The surface covered in this exercise lies on the biotin transport ATP-binding protein BioM, where helices, loops and a short stretch of strand present a mix of nonpolar, polar and charged side chains. The binder is a nanobody, numbered sequentially along its chain. All structures and effects described here are computed predictions, and none comes from a binding measurement.

Target sequence: MPLIDARNITYAPDGVPVLTDVTLRSDARRIGIVGRNGSGKTSLARVLAGLIVPDSGEVRIAGAAVGTERKAALSAVGILFQNPDHQIIFPTVEEEIAFGLGQMGLAEAEVRAGVQAVLDRFGKTHWAKAAIHRLSQGQRQLVCLMSVLAMRPQVILLDEPFAGLDIPTSMHLSRVLADVDAALIQITHDPAMVAGYDHVLWLDGGTVTAQGAPQEVLSAFEARMTELGAGDDLSDLAG

Starting nanobody: DVQLQASGGGSVQAGGSLRLSCVASQNISFFIVVGWYRQVPGSQRERVALIGDDLLEYAGSVEGRFTISRDNAKNSIYLQMNNLKPEDSAVYYCRANFKESYWGQGTQVTVSS

Computed backbone of the complex, before any changes:
Amino acid sequence: MPLIDARNITYAPDGVPVLTDVTLRSDARRIGIVGRNGSGKTSLARVLAGLIVPDSGEVRIAGAAVGTERKAALSAVGILFQNPDHQIIFPTVEEEIAFGLGQMGLAEAEVRAGVQAVLDRFGKTHWAKAAIHRLSQGQRQLVCLMSVLAMRPQVILLDEPFAGLDIPTSMHLSRVLADVDAALIQITHDPAMVAGYDHVLWLDGGTVTAQGAPQEVLSAFEARMTELGAGDDLSDLAG
Amino acid sequence: DVQLQASGGGSVQAGGSLRLSCVASQNISFFIVVGWYRQVPGSQRERVALIGDDLLEYAGSVEGRFTISRDNAKNSIYLQMNNLKPEDSAVYYCRANFKESYWGQGTQVTVSS
Repeated sequence: MPLIDARNITYAPDGVPVLTDVTLRSDARRIGIVGRNGSGKTSLARVLAGLIVPDSGEVRIAGAAVGTERKAALSAVGILFQNPDHQIIFPTVEEEIAFGLGQMGLAEAEVRAGVQAVLDRFGKTHWAKAAIHRLSQGQRQLVCLMSVLAMRPQVILLDEPFAGLDIPTSMHLSRVLADVDAALIQITHDPAMVAGYDHVLWLDGGTVTAQGAPQEVLSAFEARMTELGAGDDLSDLAG
Repeated sequence: DVQLQASGGGSVQAGGSLRLSCVASQNISFFIVVGWYRQVPGSQRERVALIGDDLLEYAGSVEGRFTISRDNAKNSIYLQMNNLKPEDSAVYYCRANFKESYWGQGTQVTVSS
């Protein structure tokens, strides 16, 4: 069974098609999902993370049926969202990191040790009592990343995690992510972010337009984006 | 996609009671934590009460007066608000969380002195 095993995913909330017959099966450790805004890539990420149950198809991540097995989904797959405020529940850094560990069924002492370990790993032990609302967006994103990593998931989904961050902060988080043991699935509209990855899936209109080697898929994606940009420029001349 | 619909707000005199309800479009037993928040215009949204499998928390300003509960069979979250004070006036939002949060649209509570 491959690490990522999503088969024939269809999702049409209120009858409006968002994903149609999407399959992603891979053992790759670095996977990119590219597409325009509105292509369905955020919905696909949520299906893979177990946040959305599709209308049909099956999803297993690291052997776990993520849409039906809450505890297994917590340990199999983590997700880092574009806006950290979508994930943050608790007011302090230590509370936010501790919550996920506690939900995995760890004893209180193990939870405290896990919180300390991840804070030590990032040189941020002085953040433990800090109020999250007083942190910058980049610092809050790092708190979210630490919370995900503390649970040691086998796969991490990245839903445009660097949007809205300044360049130094984005570079720092990218270096952290390059060193993680987990497999990464990065959802992005920017092909440069996944150019060095192992497998790329191009999603358009809720369907898989292509997938495979990054060089081939990204070249086709960039050519199509260039074609659309050229056409849009000409059509605007009439107004 | 998960939708939350909050209701039960209204106007009441100080000392009165209201019961807020929030109905989810999906099974709320799947969420790790559910709860209520409130917001006065121009202020940050503040946590009022949270409930989860091993979690029950209240803001200090409402402890002893408010009670959060949930009914998994009805996919509903409730906030019983007793002995209401003018400072409890706000828009109340329900929230459900599993890896990310879903928010209700809010219901207005107005407490007159």

Each variant is compared with the parent sequence, the best design up to that point.

Problem: The starting nanobody has no reliably modelled position on BioM, so its contacts are unknown. What follows from mutating S to T at position 29 and F to Y at 31 in CDR1, with E to S at 100 in CDR3?

Solution: The predicted effect is negative, and the parent sequence stays. Placement remains uncertain, leaving no contacts to explain why.

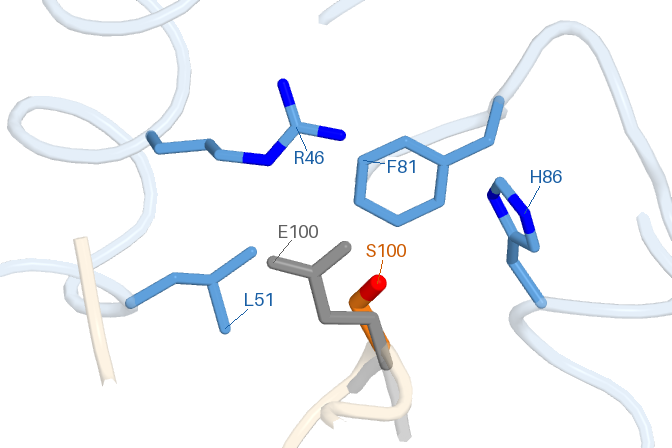
E to S at position 100, with the old side chain gray, the new one orange, and target R46, L51, F81 and H86 blue. Each close-up shows one of several predicted models, with close polar atoms joined by dashes; the description keeps to bonds found in a majority of the models.

Problem: Again without known contacts, how does the nanobody fare with I to Y at position 32 in CDR1 and R to E at 95 in CDR3?

Solution: It is expected to be a weaker binder, and both mutations are dropped. With no dependable pose, the cause is unclear.

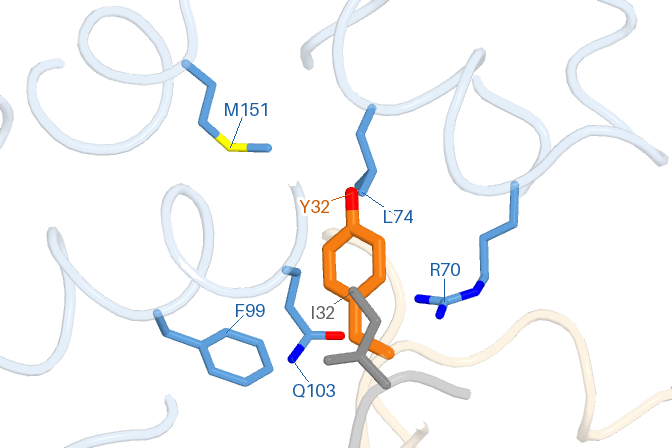
I to Y at position 32, with target R70, L74, F99 and Q103.

Problem: Two CDR1 phenylalanines likewise lack assigned partners. What is the effect of F to Y at position 30 with F to E at 31?

Solution: The pair is predicted to be deleterious and is discarded. The complex is still too uncertain to interpret.

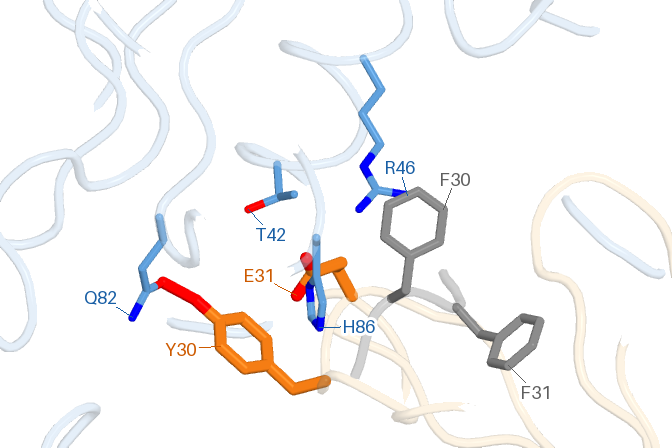
F to Y at position 30 and F to E at 31, with the old binder overlaid on the new pose beside target T42, R46, Q82 and H86.

Problem: From the same unplaced parent sequence, what do I to L at position 32 and N to H at 97 in CDR3 do?

Solution: They are predicted to boost binding and are carried forward. A credible pose appears: binder L32 rests against target R70, L74, F99 and Q103, while binder H97 meets target Q87 and I89. Leucine's shape may suit this partly nonpolar patch, and histidine offers a ring for packing, but their contributions cannot be separated.

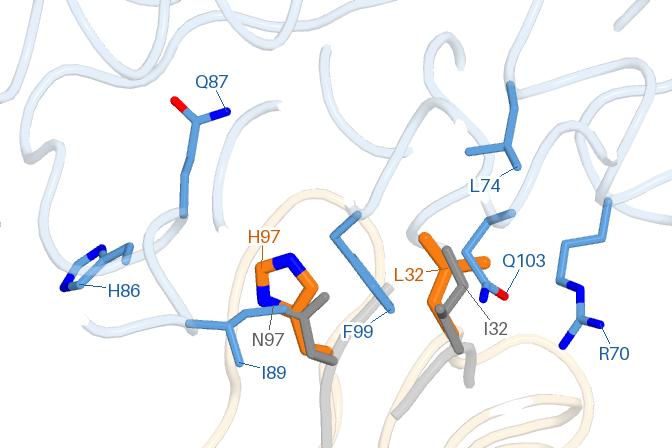
I to L at position 32 and N to H at 97, with target R70, L74, Q87, I89 and F99.

Problem: Binder F98 in CDR3 lies against target L51, R70 and L74. Does adding a hydroxyl, through F to Y at position 98, matter?

Solution: The predicted effect is positive, and Y98 joins the parent sequence. It touches the same residues, so the contacts do not explain the gain. A polar ring tip may suit the surroundings of the target arginine.

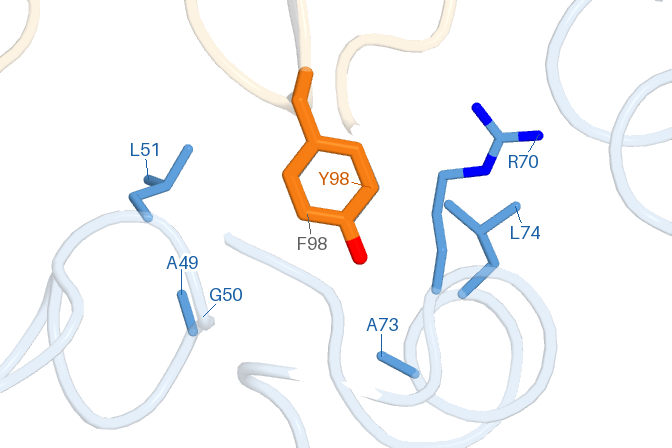
F to Y at position 98, with target L51, R70 and L74.

Problem: Binder Y98 contacts target L51, R70 and L74, while binder Y102 in CDR3 grazes target L51. What about Y to F at position 98 with Y to P at 102?

Solution: This variant is expected to be a much weaker binder and is set aside. Its placement becomes unreliable. Phenylalanine undoes the preceding gain, and proline may also distort the loop.

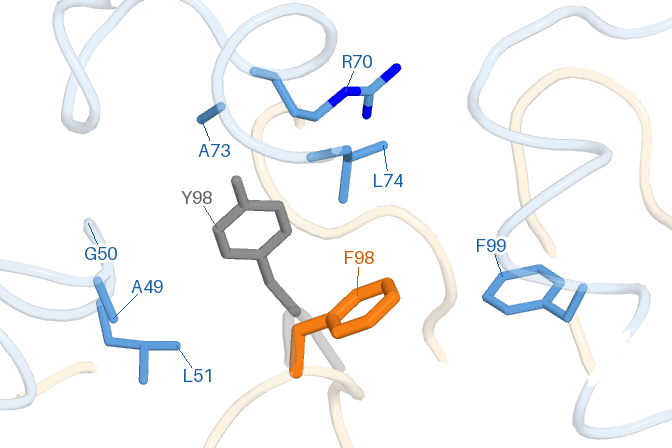
Y to F at position 98, overlaid on the earlier pose beside target L51, R70 and L74.

Problem: Binder L32 sits among target R70, L74, F99 and Q103. How does L to Y at position 32 compare?

Solution: Tyrosine is predicted to diminish binding, so leucine stays. The ring keeps those neighbours and hydrogen bonds to the backbone of target R70, while binder E100 gains contact with target H86. These additions do not explain the loss; perhaps the ring is too bulky.

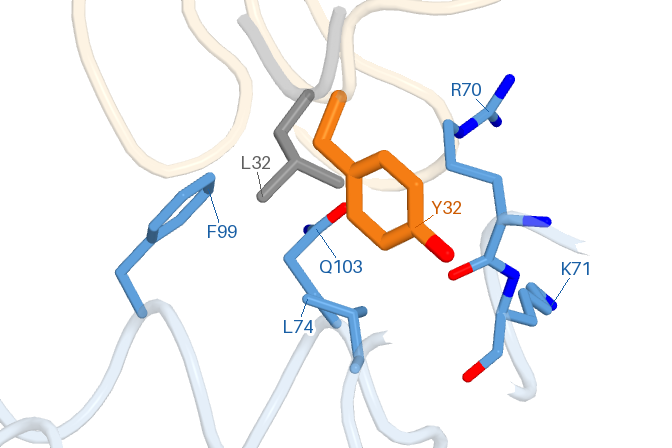
L to Y at position 32, with target R70, L74, F99 and Q103.

Problem: Target R70 hydrogen bonds to the backbones of binder S29 and F31 and forms a salt bridge with binder D53 in CDR2. What comes of S to V at position 29, F to M at 31 and D to E at 53?

Solution: The combination is predicted to be neutral and is not adopted. Binder V29 only brushes target R70, binder M31 keeps its backbone bond, and binder E53 pairs with target R70 and K71. The added salt bridge may offset the lost hydrogen bond.

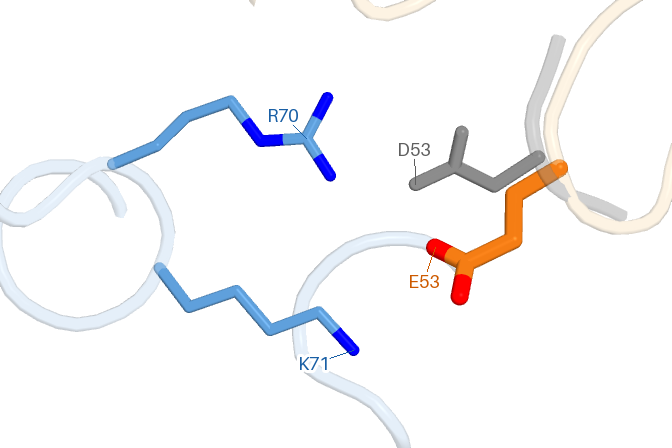
D to E at position 53, with target R70 and K71.

Problem: Binder E100 forms a salt bridge with target R46 and touches target L51 and F81. Binder Y98 meets target L51, R70 and L74, and binder Y102 skims that same L51. What happens with Y to M at position 98, E to D at 100 and Y to D at 102?

Solution: The predicted effect is strongly negative, and the parent sequence stands. No trustworthy pose remains. Losing rings or shortening the acid's reach could each contribute.

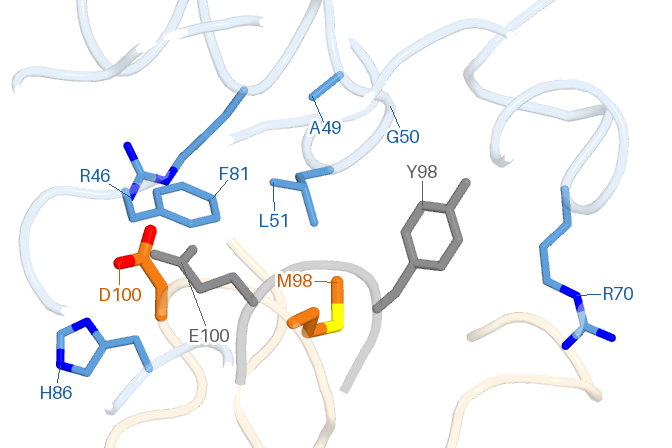
Y to M at position 98 and E to D at 100, overlaid on the earlier pose beside target R46, L51, R70 and F81.

Problem: In CDR2, binder L55 lightly contacts target F90 and F99, and binder E57 just reaches target F90. How do L to I at position 55 and E to I at 57 fare?

Solution: Together they are predicted to be beneficial, and both are kept. Binder I55 settles against target F99, while binder I57 still only grazes target F90. Closer packing, or removing a charge beside aromatic rings, may be responsible.

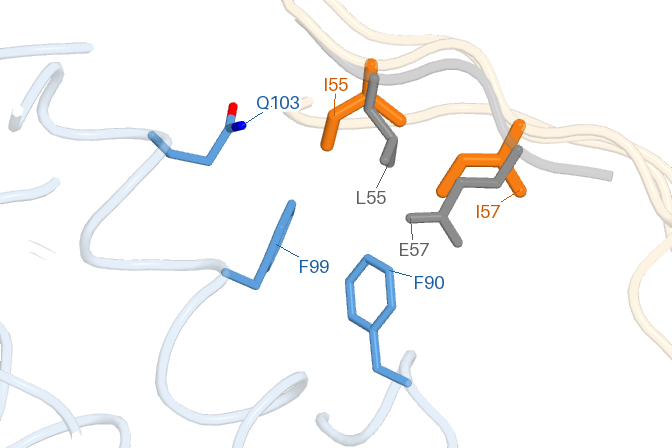
L to I at position 55 and E to I at 57, with target F90, F99 and Q103.

Problem: Binder K99 in CDR3 hydrogen bonds to the backbones of target A49, A73 and V77 and lies along target L74 and I79. What does K to F at position 99 do?

Solution: A weaker binder is expected, so lysine remains. The ring contacts target L74, G78, I79 and M151, and binder H97 gains a hydrogen bond to the backbone of target Q87. A rigid ring unable to donate hydrogen bonds may fit poorly among the backbone carbonyls.

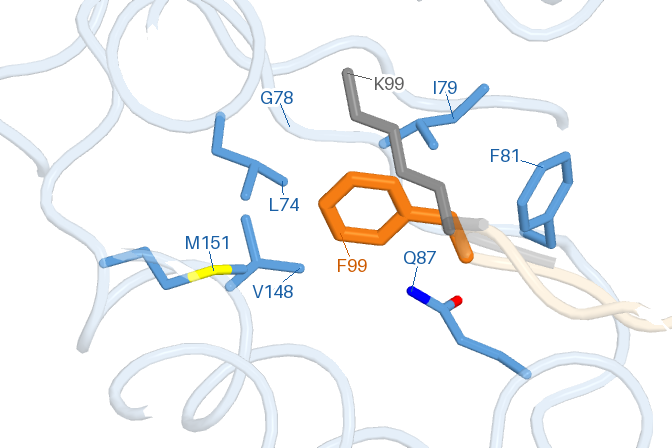
K to F at position 99, with target L74, G78, I79 and M151.

Problem: Binder V33 in CDR1 touches target F99, binder H97 meets target Q87 and I89, and binder K99 bonds to the target backbone. What results from V to T at position 33, H to V at 97 and K to L at 99?

Solution: These mutations are predicted to diminish binding sharply, and none is retained. The nanobody can no longer be placed with confidence. Added polarity at 33, the missing ring at 97 and branching at 99 are all possible causes.

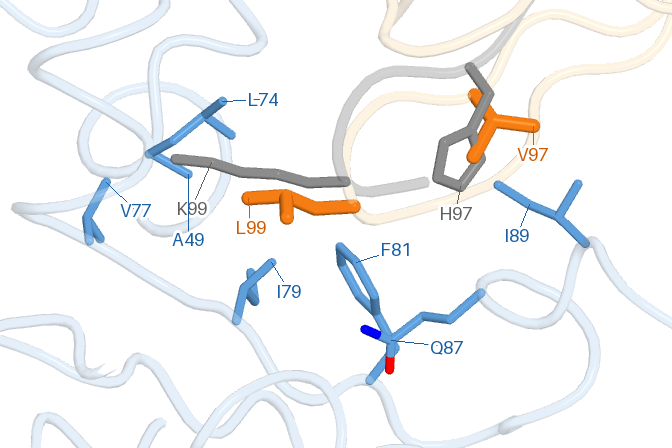
K to L at position 99 and H to V at 97, with target A49, V77, I79, Q87 and I89.

Problem: Starting from those same contacts, what is the effect of V to A at position 33 with K to M at 99?

Solution: Predicted binding is essentially unchanged, and the parent sequence stays. Binder A33 still touches target F99, while binder M99 lies against target V77 and I79 without lysine's hydrogen bonds. Those bonds therefore seem dispensable here, perhaps because methionine preserves a long, flexible shape.

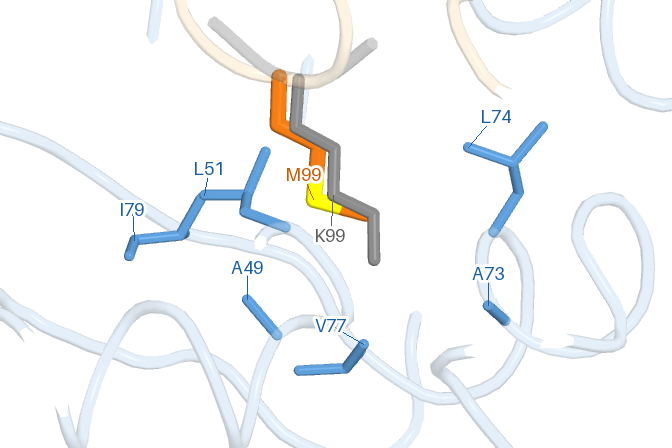
K to M at position 99, with target A49, A73, V77 and I79.

Problem: In the current parent sequence, binder Y98 leans on target R70. What follows from Y to D at position 98?

Solution: The mutation is predicted to be highly deleterious and is rejected. Binder D98 touches target L51 instead. Binder S29 and K99 lose hydrogen bonds to target R70 and A73, respectively, and binder L32 loses contact with target L74. The ring probably helps seat both CDR1 and CDR3.

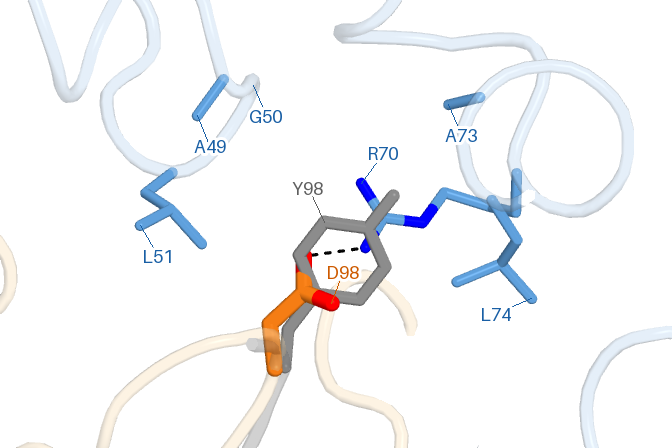
Y to D at position 98, with target L51, R70, A73 and L74.

Problem: The backbone of binder S29 bonds to target R70, binder K99 bonds to target A49, A73 and V77, and binder E100 pairs with target R46. How does a variant with S to D at position 29, K to R at 99 and E to Q at 100 compare?

Solution: It is expected to be a stronger binder and becomes the parent sequence. Binder D29 and R99 preserve those hydrogen bonds, and the arginine lies against target L51, V77, I79 and F81. Binder Q100 gives up the salt bridge but still touches target F81 and H86. Arginine's broad, bond-donating tip may help, though no mutation is tested alone.

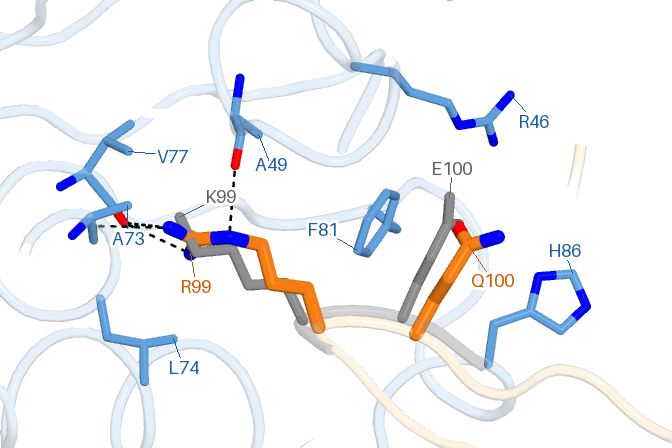
K to R at position 99 and E to Q at 100, with target R46, A49, A73, V77, F81 and H86.

This last variant is the best overall, predicted to bind far better than the start, with moderate confidence in its modelled interface.

Final nanobody: DVQLQASGGGSVQAGGSLRLSCVASQNIDFFLVVGWYRQVPGSQRERVALIGDDILIYAGSVEGRFTISRDNAKNSIYLQMNNLKPEDSAVYYCRAHYRQSYWGQGTQVTVSS

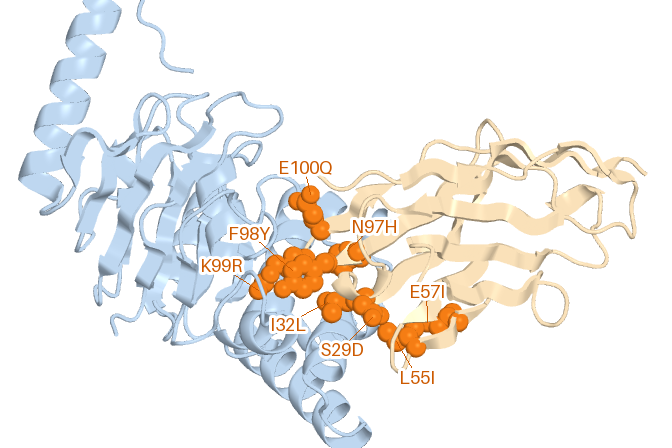
The final complex, with BioM pale blue, the nanobody pale orange, and side chains that differ from the start as orange spheres.

Against this BioM surface, the predictions favor nonpolar packing combined with hydrogen bonds involving backbone atoms. Around target R70 and L74, they prefer leucine at binder position 32 and tyrosine at 98. Binder positions 29 and 31 hold target R70 through their backbones and appear to allow some side-chain variety. Position 99 seems to suit a long, flexible residue, with arginine in the best design.

Around target I88, I89, F90 and F99, the favored design places binder R95, which bonds to the I88 backbone, the ring of H97, and nonpolar V33, L50 and I55, with I57 at the edge. Binder Q100 and the backbone of S101 engage target H86, and a salt bridge to target R46 appears optional.

The predictions argue against tyrosine at 32, phenylalanine at 99 and especially aspartate at 98. Proline or aspartate at 102, and T33, V97 and L99 in the binder, also warrant caution, although these appear only in combinations.